Tuning a helical minibinder against a DUF86 protein

The site posed a problem of mixed chemistry: aromatic and aliphatic side chains lay among acids and arginines, so a binder had to cover greasy surface while accommodating the charges around it. The target was a DUF86 domain-containing protein from Myxococcota, and the binder was a 75-residue design that met it with two helices. All structures and binding outcomes here were computed, and none was tested by experiment.

Target sequence: MVDSHLVEQRLASIRDRLARIDATLPPDRRAFLADRTIQEVVAFNLFLAFQEALDLAAHLIADAGWELPTTAREHFEVLERHAVLSPHVARSMAGCAGLRNLIAHTYGSVDLARLHDELPLGRDALLAFSAEIAAASGPTR

Starting binder sequence: SRRRAFLEFQARDLAENLDHLRRFGAHLVRPYRAVEGDPGARWTRENLEYLYDLAAEYFERFSARFEAVERALAQ

A model of the two together, with the target as the first chain:
Amino acid sequence: MVDSHLVEQRLASIRDRLARIDATLPPDRRAFLADRTIQEVVAFNLFLAFQEALDLAAHLIADAGWELPTTAREHFEVLERHAVLSPHVARSMAGCAGLRNLIAHTYGSVDLARLHDELPLGRDALLAFSAEIAAASGPTR
Amino acid sequence: SRRRAFLEFQARDLAENLDHLRRFGAHLVRPYRAVEGDPGARWTRENLEYLYDLAAEYFERFSARFEAVERALAQ
């Protein structure tokens, strides 16, 4: 049974992580590449935002009694099959799993230029995911 | 079973997250202590304190969830 309070909490957490990225991210690439602390704040918040999204997807799938996913990508594919996510958002979120794994497993050797260049795609995917989950979860007042 | 495979994925994902948080926390300790008491590093200190607190919060959350998933797998 879907708990709208839980959904709202997860969406708020995603929003908070993305807001911190927005507040921290400098306007140019050179400034990002020069400041390790900024890089770590951005990377860690992006990692956590994705994990919140993945956890929310898992909860919704299990509560709905849908096919239980066994990979990160499959979570978003199941939500697409049930029309919770549009095909574009589902593909974008599945692509973010690779970036999340890069952050989690290659710390200290992360391709920081790639992180900066791909960040807008990840941010936009997480925003669109949040909007589509909110729309699927019930009326907005 | 599909339920078991789902739980096994969650357990692996949580274990990887916890391992990442342990390495991240250890990574933060040295720079945090290096900026301690340095007024010129106030902005960097704020970000390091933020990261440390956030990592600790999620470490507790992921640990609790990992234990719950492991209990479910044992059944």

Each mutant was compared with the parent, the best design up to that point. Mutations always refer to the binder.

The first mutant changed leucine 28 to tyrosine and leucine 54 to phenylalanine. Leu28 had grazed the target's Glu40, and Leu54 had lain against its Arg17, Phe44 and Leu48. The result was a large predicted loss. Both rings met the same partners, but binder His20 lost its hold on target Ala104. The added bulk may have shifted the helices, though neither mutation was tested alone.

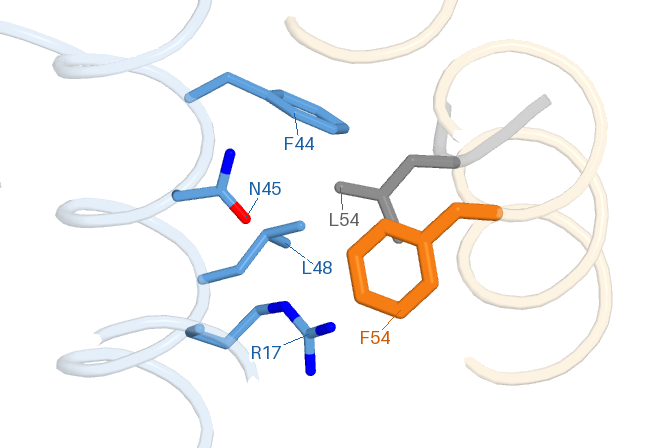
Leucine 54 to phenylalanine near target Arg17, Phe44 and Leu48, with the old side chain gray, the new one orange and the target's residues blue. The close-ups each come from a single predicted structure, whose polar contacts are dashed; the text goes by what most predictions agree on, which may be fewer bonds.

Phenylalanine 6 to leucine came with histidine 20 to tryptophan. Phe6 had covered target Ala58, Leu68 and Pro69, while His20 had touched target Phe47 and Tyr107 and hydrogen-bonded to the Ala104 backbone. This mutant was expected to be a weaker binder. Leu6 kept only Leu68, and Trp20 reached Phe44 but gave up Tyr107 and the hydrogen bond. Either a poorly filled patch or an oversized ring could have been responsible.

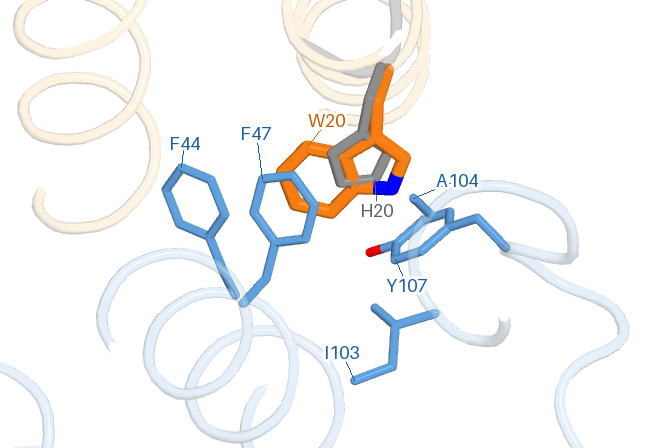
Histidine 20 to tryptophan beside target Phe44, Phe47, Ala104 and Tyr107.

Next, leucine 51 went to phenylalanine and arginine 61 to lysine. Leu51 had rested on target Glu40, Val41 and Phe44, and Arg61 had paired with target Glu52 while sitting near Arg10. Together they were predicted to destabilize the complex. The packing and salt bridge survived, but binder Asn47 and Tyr58 lost hydrogen bonds to target Arg20 and Arg17, respectively. The larger ring may have displaced its neighbors.

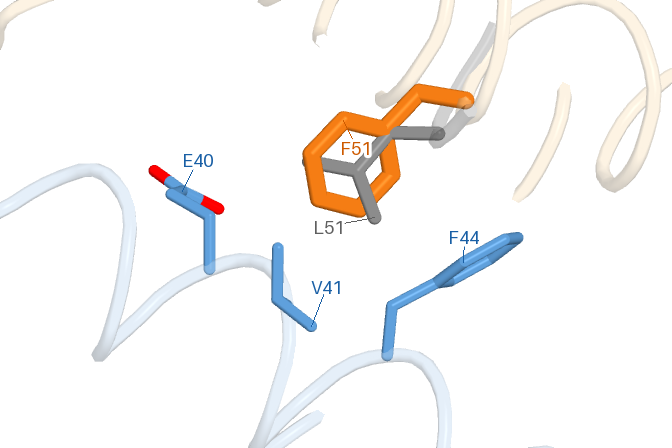
Leucine 51 to phenylalanine against target Glu40, Val41 and Phe44.

Arginine 3 to glycine removed a side chain that had only brushed target Leu68. Predicted binding was essentially unchanged. Glycine remained in marginal contact, suggesting that the arginine had contributed little, and the parent was retained.

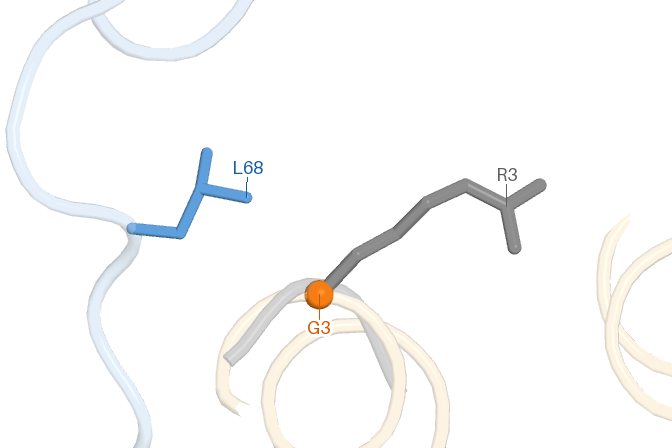
Arginine 3 to glycine near target Leu68.

Asparagine 47 to aspartate altered a residue that had hydrogen-bonded to target Arg20 and leaned on Thr37 and Val41. A predicted loss followed. Asp47 kept only Thr37 and formed no salt bridge with Arg20. A negative charge may have been unwelcome near Val41 and the target's acidic Glu40.

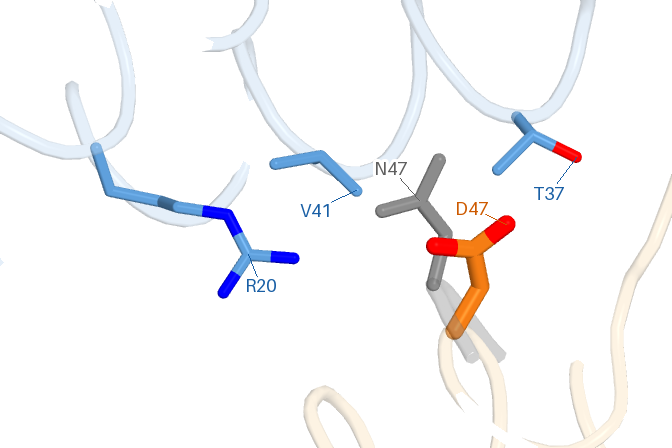
Asparagine 47 to aspartate among target Arg20, Thr37 and Val41.

Asparagine 47 to glutamate replaced the same partner of target Arg20, Thr37 and Val41 with a longer acid. The mutant was expected to bind more weakly than the parent. Glu47 made no lasting contact, and binder His20 slipped from target Ala104. Taken together, the two acids suggested that this spot suited a neutral amide.

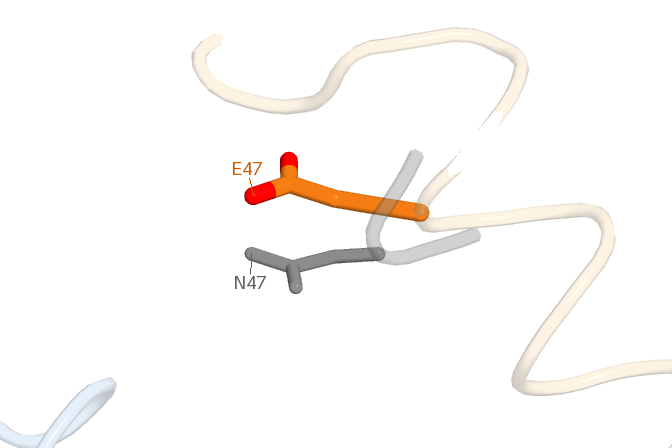
Asparagine 47 to glutamate, with the old binder laid onto the new pose and no target residue close enough to draw.

Aspartate 13 to leucine was combined with histidine 20 to phenylalanine. Asp13 had bonded to target Gln51 and Arg100 but lay near the like-charged Asp55; His20 had sat among target Phe47, Ala104 and Tyr107. The pair was predicted to stabilize the complex, and this mutant became the parent. Leu13 settled on target Leu54, while Phe20 kept the histidine's neighbors and added Phe44 and Ile103. Nonpolar burial and relief of repulsion plausibly outweighed the lost polar bonds, but the credit could not be divided between the mutations.

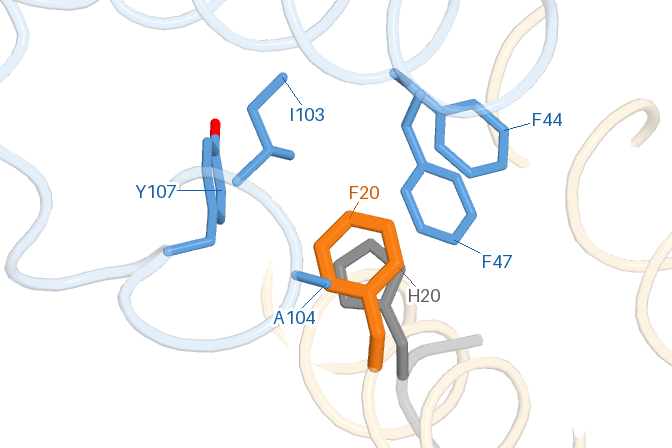
Histidine 20 to phenylalanine among target Phe44, Phe47, Ile103, Ala104 and Tyr107.

On this parent, asparagine 17 and tyrosine 50 were each changed to aspartate. Asn17 had touched target Phe47 and Gln51 and hydrogen-bonded to Arg100; Tyr50 had lain on target Arg20 and hydrogen-bonded to Asn45. The outcome was a predicted loss. Asp17 formed a salt bridge with Arg100 and Asp50 with Arg20, but binder Phe20 and Phe24 lost target Ala104 and Tyr107, respectively. The ion pairs perhaps failed to repay the lost packing and the cost of stripping water from the acids.

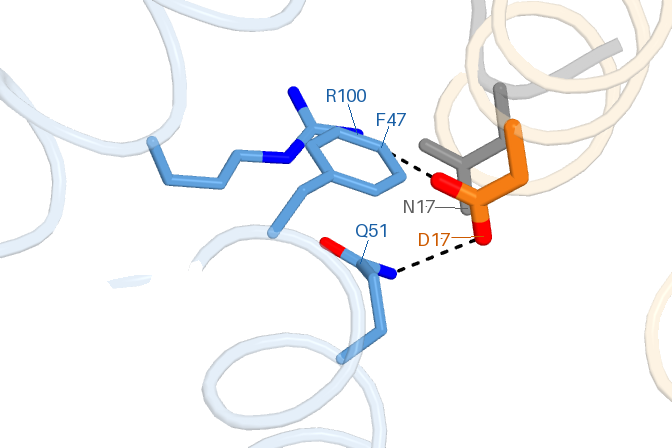
Asparagine 17 to aspartate beside target Phe47, Gln51 and Arg100.

Leucine 28 to isoleucine reshaped a side chain that scarcely reached target Glu40. It made no appreciable difference to predicted binding. Isoleucine was just as peripheral, and leucine stayed.

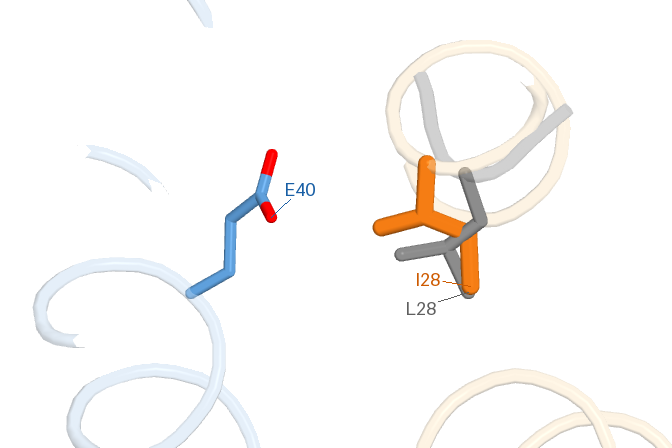
Leucine 28 to isoleucine near target Glu40.

Another mutant carried tryptophan 43 to arginine and tyrosine 58 to phenylalanine. Trp43 had covered target Thr37 and Ile38, and Tyr58 had packed against target Leu48 and Glu52, hydrogen-bonding to the latter. The complex was predicted to be about as stable as before. Arg43 found no steady partner, while Phe58 kept the packing without the bond. The lost contacts may have been minor, or offset by a new hydrogen bond from binder Gln10 to target His75. Neither mutation was kept.

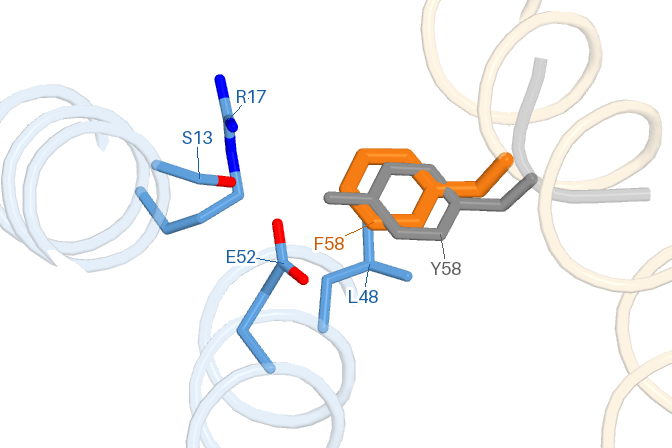
Tyrosine 58 to phenylalanine near target Ser13, Arg17, Leu48 and Glu52.

Phenylalanine 6 to tyrosine added a hydroxyl to the ring lying on target Ala58, Leu68 and Pro69. There was neither a clear predicted gain nor a loss, so the parent stood. Tyr6 left Ala58 but held Leu68 and Pro69, apparently enough for either ring to serve.

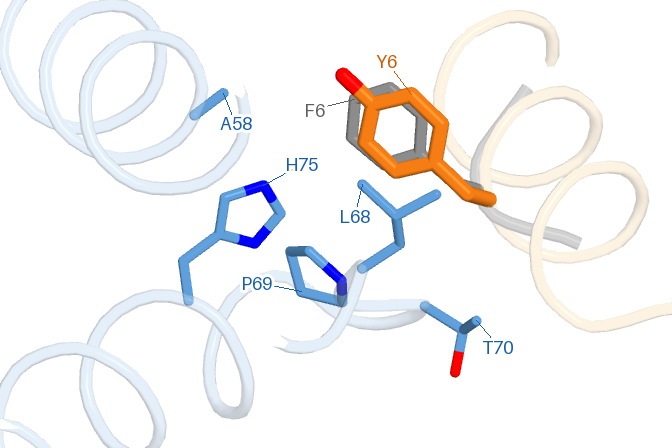
Phenylalanine 6 to tyrosine beside target Ala58, Leu68 and Pro69.

Phenylalanine 9 to asparagine replaced a ring that had spanned target Thr70, Thr71, Ala72 and His75. This was predicted to destabilize the complex. Asn9 reached only the threonines, probably being too small and polar to cover the rest of the patch.

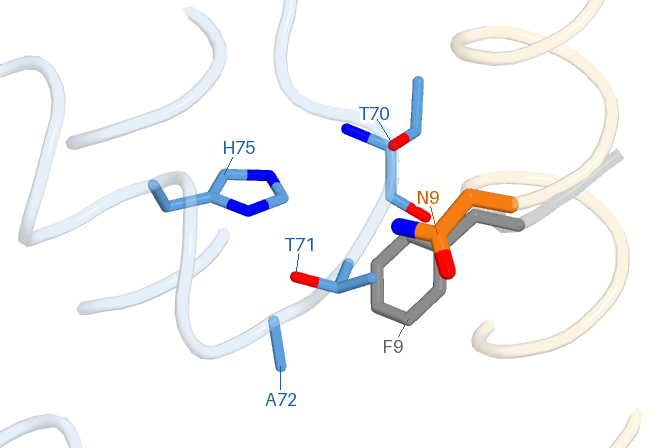
Phenylalanine 9 to asparagine by target Thr70, Thr71, Ala72 and His75.

Leucine 13 to serine accompanied leucine 51 to glutamine. Leu13 had contacted target Leu54, and Leu51 had contacted target Glu40, Val41 and Phe44. The mutant was expected to be a weaker binder. Ser13 hardly touched the target, and Gln51 on the binder lost Glu40 while gaining a hydrogen bond to target Asn45. That bond likely could not replace the nonpolar packing given up across the two positions.

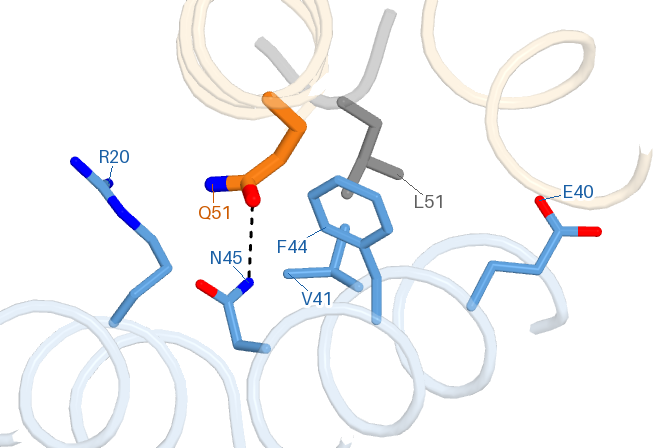
Leucine 51 to glutamine near target Glu40, Val41, Phe44 and Asn45.

Leucine 13 to proline changed the same partner of target Leu54, within the binder's first helix. The predicted loss was large. Pro13 had no stable contact with the target, and because proline lacks a backbone amide hydrogen, it probably disturbed the helix as well.

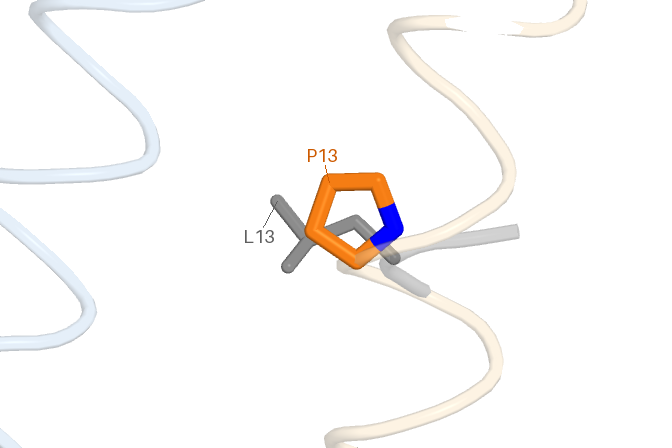
Leucine 13 to proline, with the old binder laid onto the new pose and no target residue near enough to show.

Phenylalanine 24 to tyrosine was paired with tyrosine 50 to tryptophan. Phe24 had touched target Glu40, Phe44 and Tyr107, and Tyr50 had engaged target Arg20 and Asn45. Weaker binding was predicted. Tyr24 retained only Phe44, and Trp50 touched both former partners but no longer hydrogen-bonded to Asn45. Either change could have accounted for the result.

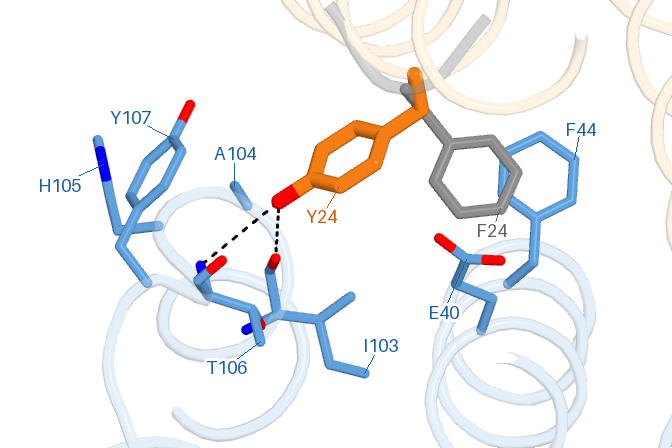
Phenylalanine 24 to tyrosine near target Glu40, Phe44 and Tyr107.

Alanine 5 to threonine enlarged a residue just within reach of target Thr70. Predicted stability stayed about level. Thr5 packed against Thr70, but this edge contact seemed to add little, and it was not carried forward.

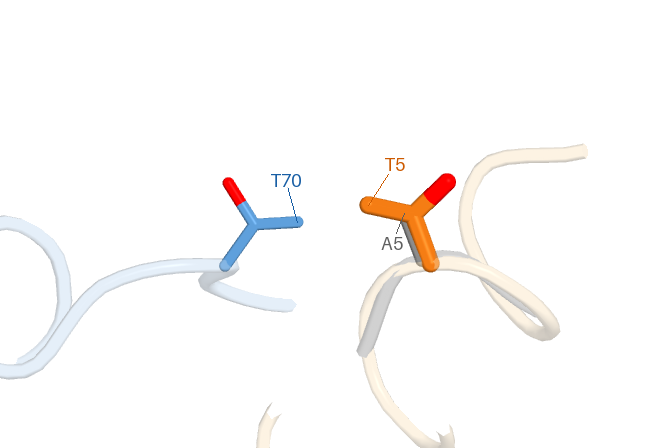
Alanine 5 to threonine next to target Thr70.

Proline 31 to lysine altered a first-helix position that had made no sustained contact with the target. It brought a predicted gain and was kept. Lys31 hydrogen-bonded to target Thr37 and formed a salt bridge with Glu40. The long, positive side chain probably extended the interface at its rim, and removing proline may also have steadied the helix.

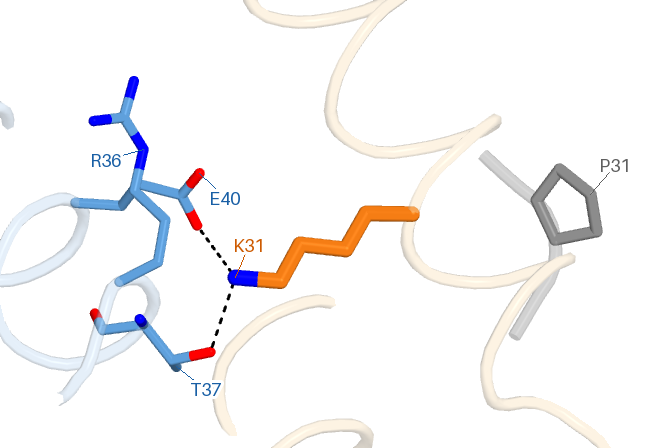
Proline 31 to lysine near target Arg36, Thr37 and Glu40, with the old binder laid onto the new pose.

The best design overall combined aspartate 13 to leucine, histidine 20 to phenylalanine and proline 31 to lysine. It was expected to be a much stronger binder than the starting design, and its interface was predicted with confidence.

Final binder sequence: SRRRAFLEFQARLLAENLDFLRRFGAHLVRKYRAVEGDPGARWTRENLEYLYDLAAEYFERFSARFEAVERALAQ

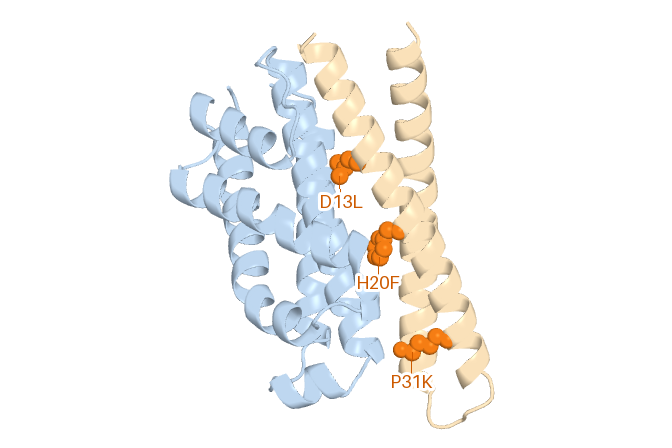
The final complex, with the target pale blue, the binder pale orange and the side chains that differ from the start shown as orange spheres.

For this target, the predictions favored a closely fitted nonpolar core: binder Phe20 and Phe24 at the aromatic patch around target Phe44, binder Leu13 on target Leu54, and binder Leu51 and Leu54 beside target Phe44. They also favored aromatic rings at binder positions 6 and 9, over the target's Leu68 to His75 stretch. Around that core, the preferred polar contacts were a neutral amide at position 47 for target Arg20 and a lysine at 31 for target Glu40. The substitutions tried at 3, 5 and, with isoleucine, 28 mattered little.

The clearest things to avoid were proline at binder position 13, an acid at 47 and a small polar residue at 9. Bulkier rings at 20, 24, 28, 50, 51 and 54, acids at 17 and 50, and polar replacements for the leucines at 13 and 51 also appeared in mutants with predicted losses, though only as paired mutations. New salt bridges did not guarantee a predicted gain, and seemed most useful where they left the core packing largely intact.